User: The target is a DUF7793 domain-containing protein from Flavobacteriaceae.

Target sequence: MCRYFENDYSSYRLEGGILHVTYHNRIYIDLDAAIRIVDDRIALHEGRALPVLCDVRSVAGINKPARHYLAIEGSTLIRAVAFLVEPAVSEAMSQFYIRTSYPPIPTRSFKKKEEALKFLRPFVEGKDGLK

Starting binder sequence: SDFAEFFQFARIFFAVILLQSLANNADKSGGPSSELKQILEILKRNKKKFEKVFEDDFPEIIAALEERIEELEA

The predicted pose of the binder on its target:
């Protein structure tokens, strides 16, 4: 059994201990969107650190106020995150990770959902709440 | 929570979203190398705008794109 929730910006599905987040088609992530997307995700964690699969393939853009908000709350309760992206973006991000510091939270970009889930699976074994 | 964790996550999330949004407007018929070149051209033609948005990450994004294009075409 899985839990499902949807707001104006994104859809959330908790299945197999992995929180699936899919942005709605062509949403633009401004401050108001970022707050709603993050706050509704955090509520679904119910205090548990969870691996997150974030499908960002349909997004229209993001602005600087949203980036600032993500620096405050964006990674709250994320145990590990996999971004599902187009192949070209996956190629660019692999080089960007090499050239910059990886975040302390295990983070990778993938073009295939199966590979993203394989990356996230080891993190499901932690059934703990917020640590 | 480490303050560095939130900052690094924001950098990565922002880069992923912005690059994906640019890729959504690219012609995909030429494969990944062609798609990356289109993204790179957009960033370079609009340098002032994207420098403000990416801040210190802008030169790193450009370098990452150039390096990957070179690797794909080698």
């Amino acid at each position: 059994m899985c839990r499902y929730f949807e707001n104006d910006y994104s859809s959330y599905r908790l299945e197999g201990g992995i929180l699936h987040v899919t942005y709605h088609n062509r949403i633009y992530i401004d401050l108001d969107a970022a707050i709603r997307i993050v706050d509704d995700r955090i509520a679904l964690h119910e205090g548990r650190a969870l691996p997150v699969l974030c499908d960002v393939r349909s997004v229209a853009g993001i602005n600087k106020p949203a980036r600032h908000y993500l620096a405050i709350e964006g990674s709250t309760l994320i145990r590990a995150v996999a971004f599902l992206v187009e192949p070209a973006v996956s190629e660019a991000m692999s080089q960007f990770y090499i050239r910059t510091s990886y975040p302390p939270i295990p983070t990778r970009s993938f073009k295939k959902k199966e590979e993203a889930l394989k990356f996230l699976r080891p993190f499901v074994e932690g059934k703990d709440g917020l640590k | 929570s480490d303050f560095a964790e939130f900052f690094q996550f924001a950098r990565i999330f922002f880069a992923v979203i912005l690059l994906q949004s640019l890729a959504n407007n690219a012609d995909k018929s030429g494969g990944p190398s062609s798609e990356l070149k289109q993204i790179l051209e957009i960033l370079k033609r609009n340098k002032k705008k994207f420098e403000k948005v990416f801040e210190d990450d802008f030169p790193e994004i450009i370098a990452a794109l150039e390096e990957r294009i070179e690797e794909l075409e080698a």

Model: All structures and binding outcomes here are computed predictions, not measurements.

User: What does S to T at position 21 of the binder do?

Model: Predicted affinity falls, so the starting design remains the running best. In the binder's first helix, both serine and threonine rest against target A60. Nearby, binder I17 and Q20 lose contact with target Y23 and V59 respectively, though the contacts offer no clear cause.

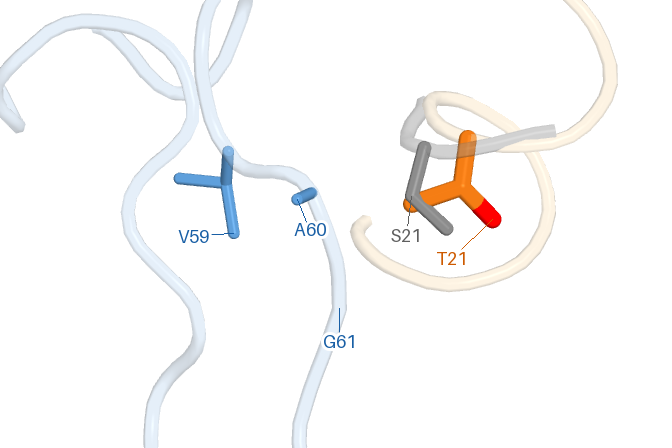
S to T at position 21 near target V59, A60 and G61, with the old side chain gray, the new one orange and target residues blue. Dashes in these pictures mark polar contacts in a single prediction; the text counts only contacts that most of the models share.

User: What about Q to L at position 20, D to Q at 57 and E to K at 67?

Model: This variant ranks far lower, and its placement on the target is uncertain. Binder Q20 normally hydrogen-bonds to the backbone of target E86, while in the fourth helix D57 pairs with target R67 and E67 meets target Q95. Losing polar interactions may matter, but no single change can be blamed.

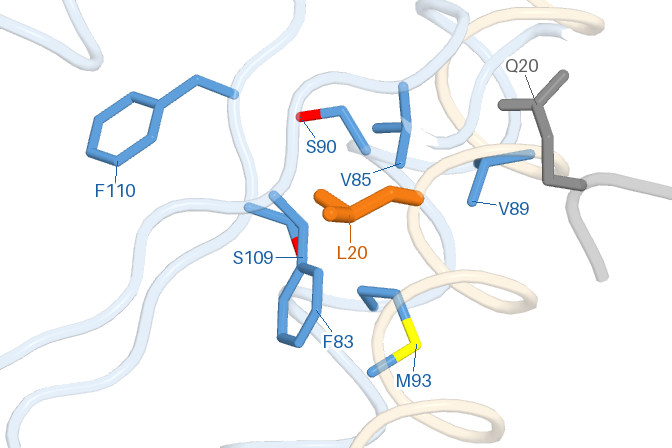
Q to L at position 20, overlaid on the earlier pose, near target F83, V85 and V89.

User: And I to K at position 12, A to G at 15 and K to R at 52?

Model: Predicted affinity falls sharply, and the binder shifts. Its I12 nestles among target M93, F96, Y97 and P103, of which lysine keeps only F96. Glycine gives up alanine's contacts with target M93 and F96, and arginine loses a marginal one with target K64. This hydrophobic patch probably suits neither a charge nor a missing side chain.

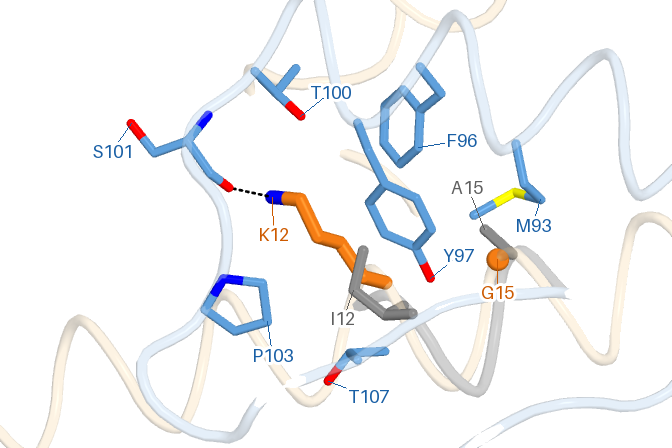
I to K at position 12 and A to G at 15, near target M93, F96, Y97 and P103.

User: How does I to V at position 17 fare?

Model: It is predicted to weaken binding greatly. Isoleucine reaches from the first helix to target Y23, I29, V56, V59 and I62, whereas the valine variant has no reliable placement. Being one carbon shorter, valine may underfill this hydrophobic pocket.

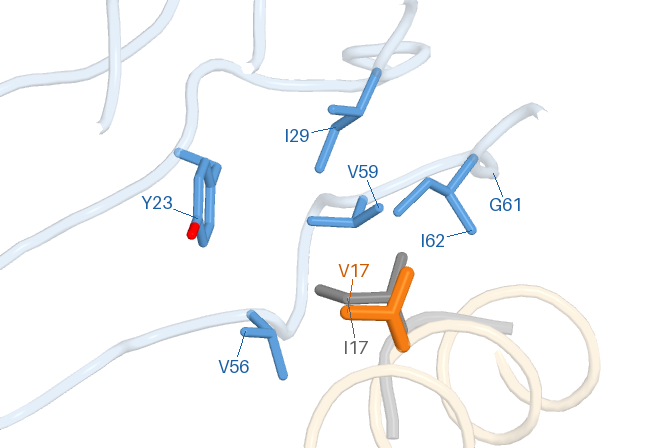
I to V at position 17 among target Y23, I29, V56, V59 and I62.

User: What happens with S to V at position 21?

Model: Predicted affinity rises, making this the running best. Valine keeps serine's contact with target A60, while binder F13, F14 and I17 gain target I29, K64 and G61 respectively. Valine resembles threonine in shape but lacks its hydroxyl, suggesting that this spot prefers a nonpolar group.

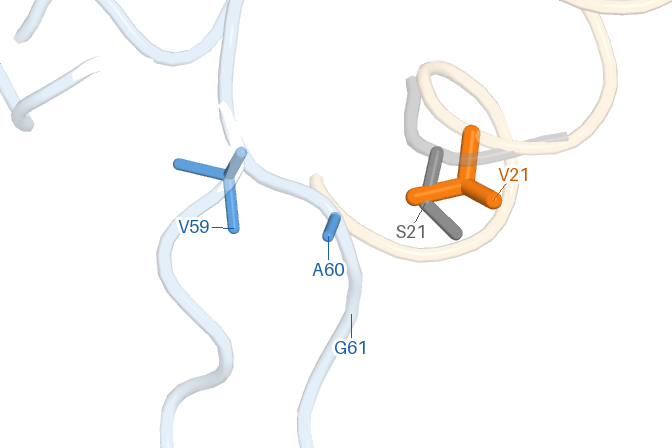
S to V at position 21 beside target V59, A60 and G61.

User: With V21 carried forward, what about A to I at position 64?

Model: The variant ranks far lower. Alanine in the fourth helix lies against target Q95 and F96, and isoleucine adds target A92 and R99. However, the first-helix contacts just gained disappear, so in this design the extra bulk may disturb how the binder sits.

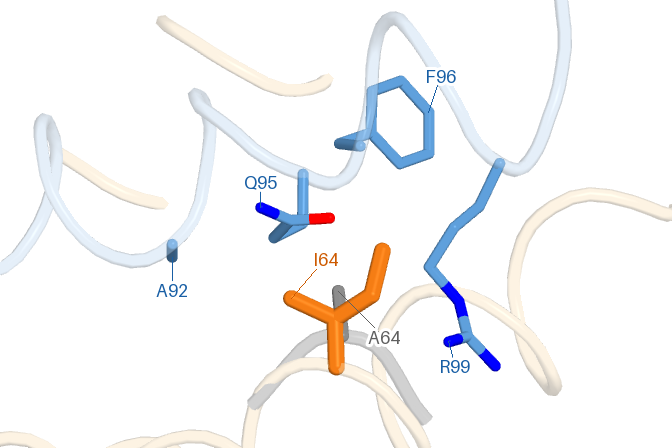
A to I at position 64 with target A92, Q95, F96 and R99.

User: And F to L at position 6?

Model: Predicted affinity falls. Near the start of the first helix, phenylalanine covers target A71, I72, E73, S75 and T76. Leucine only grazes part of that surface, which probably favors a broad ring.

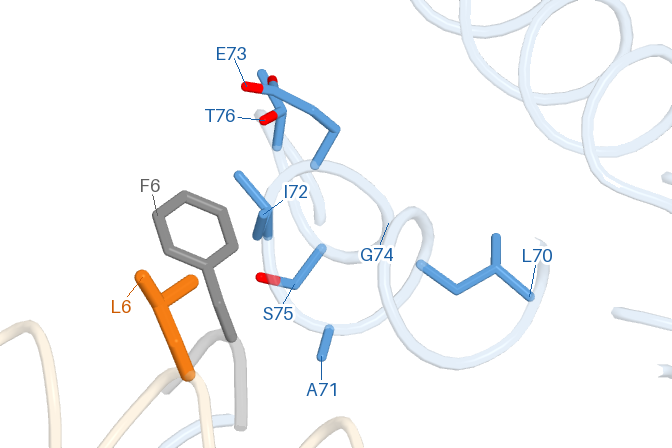
F to L at position 6 beside target L70 through T76.

User: Suppose F to L at position 6 comes with F to G at 9 and V to L at 16?

Model: That ranks far lower, with no dependable bound arrangement. Besides the F6 ring, the binder loses F9, which meets target G74, S75 and I78, and grows bulkier where V16 faces target F83 and M93. Removing two rings plausibly costs hydrophobic contact, and glycine may loosen the helix.

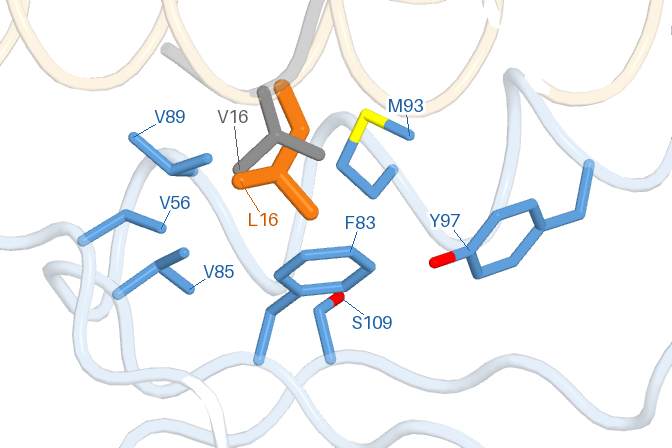
V to L at position 16 near target V56, F83, V85 and M93.

User: What about A to S at position 4, F to N at 14 and V to L at 16?

Model: Together they are predicted to weaken binding. Position 4 has no lasting target contact either way. Asparagine trades phenylalanine's contacts with target I62, N63, K64 and R67 for a hydrogen bond to R67. Leucine keeps target F83 and M93 and adds V85. The individual effects cannot be separated.

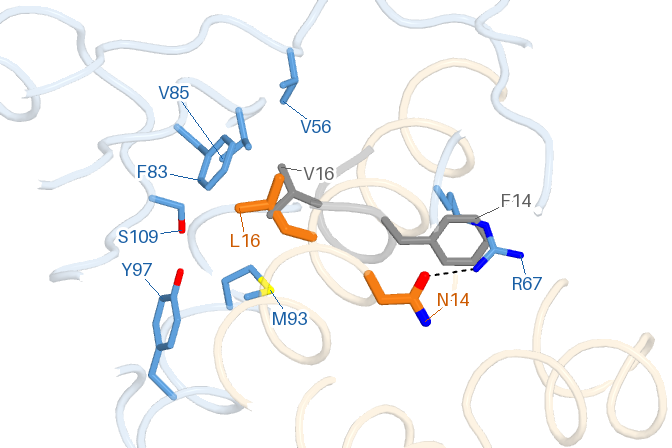
V to L at position 16 and F to N at 14, with target R67, F83, V85 and M93.

User: How about E to L at position 60, A to E at 63 and E to K at 71?

Model: Predicted affinity falls steeply. Along the fourth helix, the salt bridge to target R99 moves from position 60 to 63, and position 60 loses target T100. Position 71 only brushes target Q95 before and after. The bridge's location may matter, although first-helix contacts also slip.

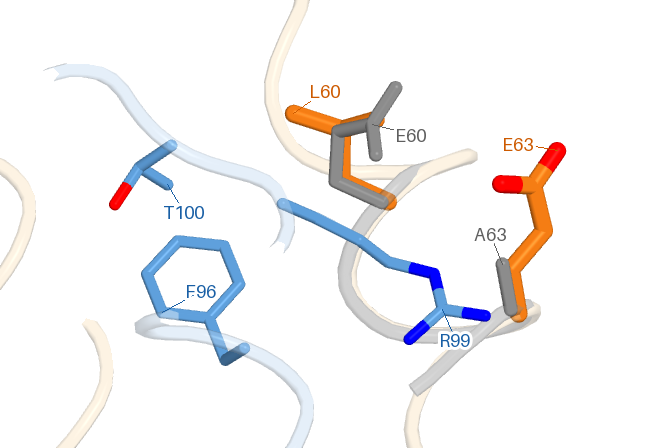
E to L at position 60 and A to E at 63, near target F96, R99 and T100.

User: What do Q to P at position 8, V to L at 16 and K to D at 52 do?

Model: The variant ranks much lower. Proline adds target P103 to glutamine's contact with P104, leucine adds target V56 and V85, and aspartate gains a salt bridge to target K64. These gains don't explain the result. Proline may distort the first helix, where binder F6 loses target I72 and S75.

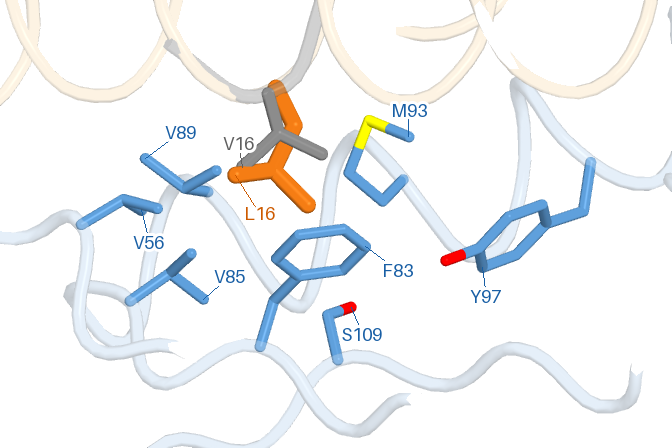
V to L at position 16 facing target V56, F83, V85 and M93.

User: And F to N at position 14, E to T at 35 and V to E at 53?

Model: This ranks higher and becomes the running best. Binder N14 again swaps ring contacts for a hydrogen bond to target R67. In the third helix, E53 forms a salt bridge with that arginine, which valine hardly reaches. In the second, T35 keeps target A88 while removing a negative charge near target E86. Better charge matching is a plausible reason, but no change is isolated, and N14 also appears in a lower-ranking variant.

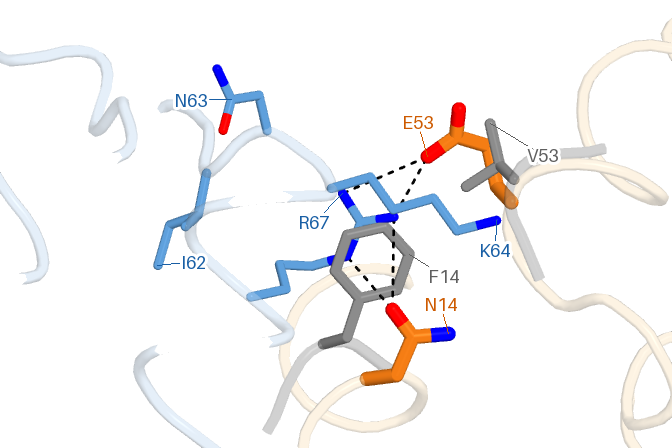
F to N at position 14 and V to E at 53, with target I62, N63, K64 and R67.

User: Keeping those three, what does E to L at position 55 do?

Model: It is predicted to weaken binding. This loop glutamate forms a salt bridge with target K64, while leucine finds no stable partner, so the charge pair appears useful.

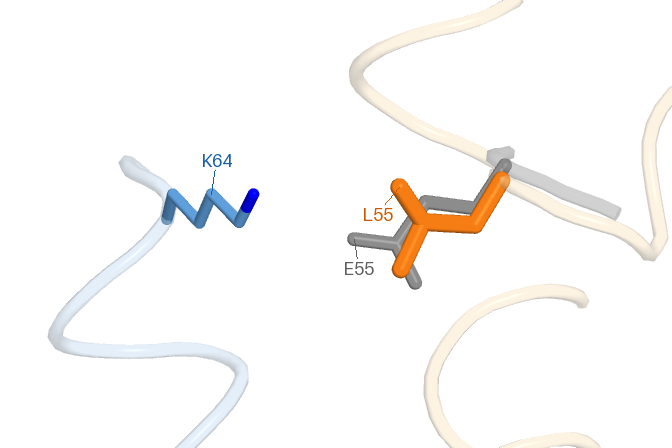
E to L at position 55 near target K64.

User: What about R to L at position 68?

Model: Predicted affinity falls. From the fourth helix, leucine retains arginine's contacts with target E91 and Q95 and adds A92, but cannot form the salt bridge to E91. The added nonpolar contact apparently fails to compensate.

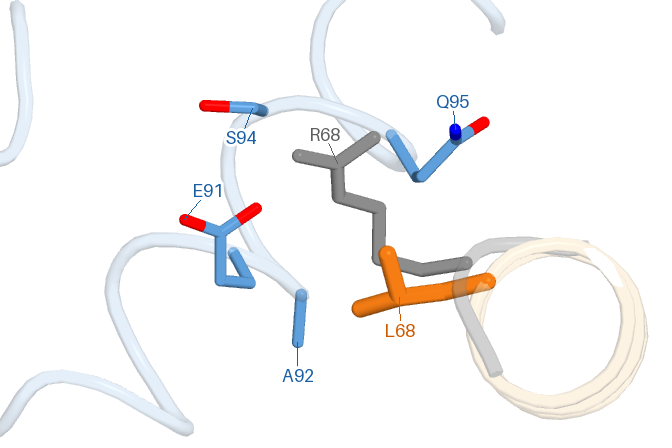
R to L at position 68 beside target E91, A92 and Q95.

User: How do Q to L at position 20, A to V at 23 and L to V at 36 fare?

Model: They rank far lower. Binder L20 keeps target V56, R57 and V89 but loses V59 and the hydrogen bond to E86. Binder V23 extends from target E86 to A88 and V89, and position 36 moves from target A88 to E91. Both variants containing L20 fare badly, hinting that glutamine's hydrogen bond matters, though neither isolates it.

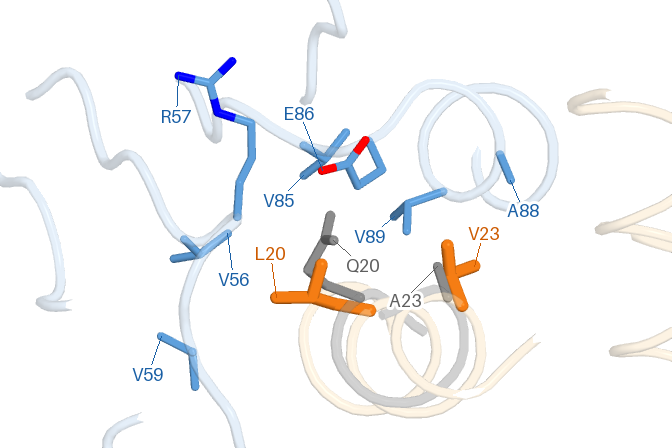
Q to L at position 20 and A to V at 23, near target V56, R57, E86 and V89.

User: And A to R at position 10, L to F at 18 and A to V at 64?

Model: Predicted affinity falls a long way. Arginine makes fuller contact with target A71 than alanine does, phenylalanine loses leucine's contact with target R67, and valine adds target A92 to Q95 and F96. Binder I12 also loses target M93. The larger side chains may jointly upset the fit.

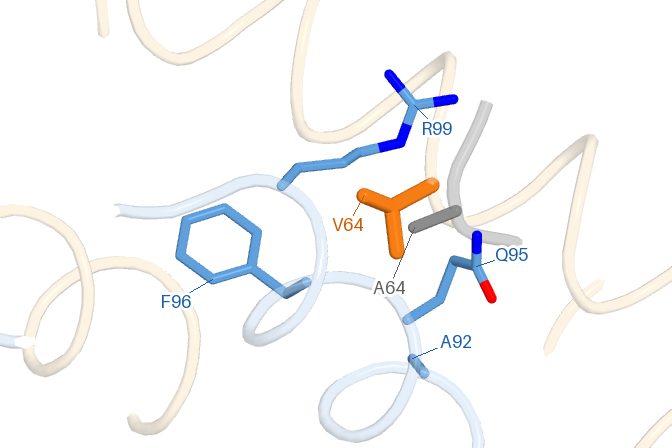
A to V at position 64 with target A92, Q95, F96 and R99.

User: What does L to G at position 65 do?

Model: Predicted affinity is about unchanged, and the running best stays. This fourth-helix leucine only skims target A92, and glycine has no persistent contact, so the position seems to contribute little to the interface.

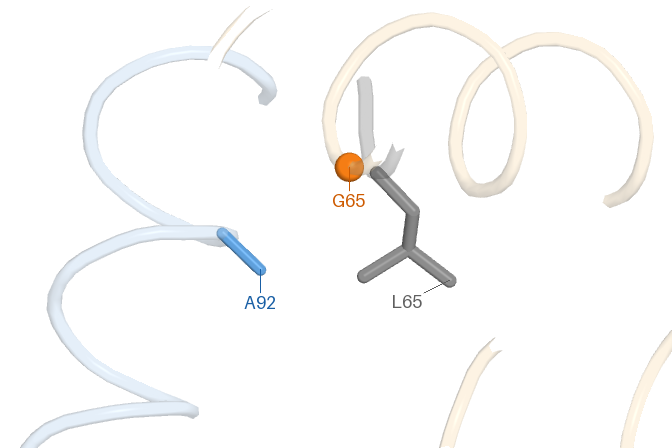
L to G at position 65 near target A92.

User: What about L to I at position 18, A to I at 64 and R to L at 68?

Model: The variant ranks about level and is not carried forward. Position 18 loosens its contact with target R67, binder I64 adds target A92 and R99, and binder L68 gains target A92 but loses the bridge to E91. I64 and L68 each rank lower alone, the former in an earlier design, so their effects seem to depend on context. The contacts don't explain why.

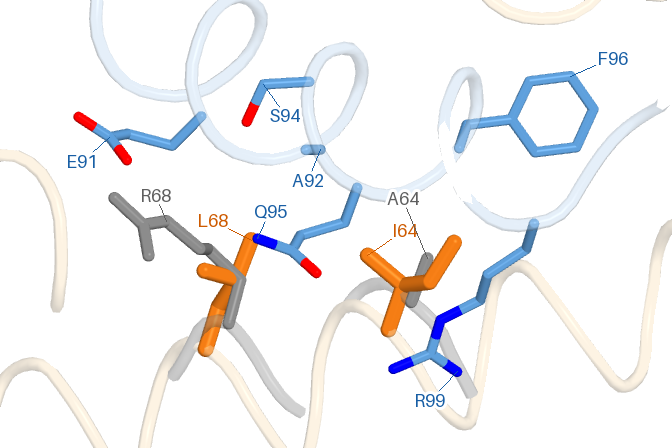
A to I at position 64 and R to L at 68, near target E91, A92, Q95, F96 and R99.

User: Which design is best overall?

Model: It is the one combining F to N at position 14, S to V at 21, E to T at 35 and V to E at 53. It ranks far higher than the start, with a confidently predicted interface.

Final sequence: SDFAEFFQFARIFNAVILLQVLANNADKSGGPSSTLKQILEILKRNKKKFEKEFEDDFPEIIAALEERIEELEA

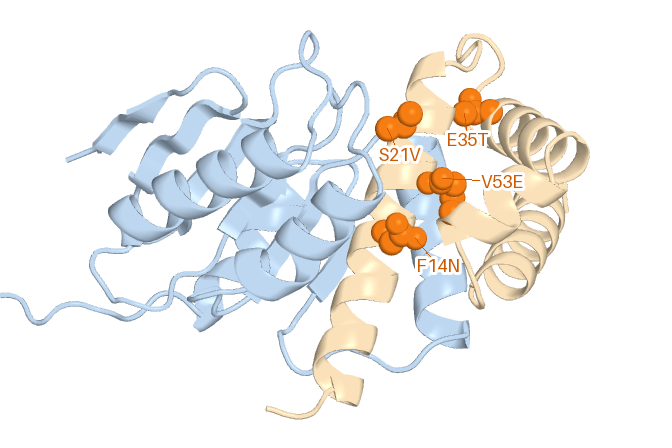
The whole final complex, with the target pale blue, the binder pale orange and side chains that differ from the start as orange spheres.

User: What does this target want from a binder?

Model: The predictions favor a first helix with a hydrophobic face. Single changes support an aromatic ring at binder position 6, isoleucine's reach at 17 and valine over serine or threonine at 21. Combined changes suggest, less firmly, keeping F9, I12, A15 and V16, plus Q20 for its hydrogen bond to the backbone of target E86.

Around that face, they favor complementary polar partners: binder N14 and E53 for target R67, binder E55 for target K64, binder E60 for target R99 and binder R68 for target E91, with uncharged T35 near target E86.

They generally disfavor trading those salt bridges for leucine, putting charge at position 12, or introducing glycine or proline into the first helix. Alanine is the safest choice at 64, where extra bulk is tolerated in only one combination.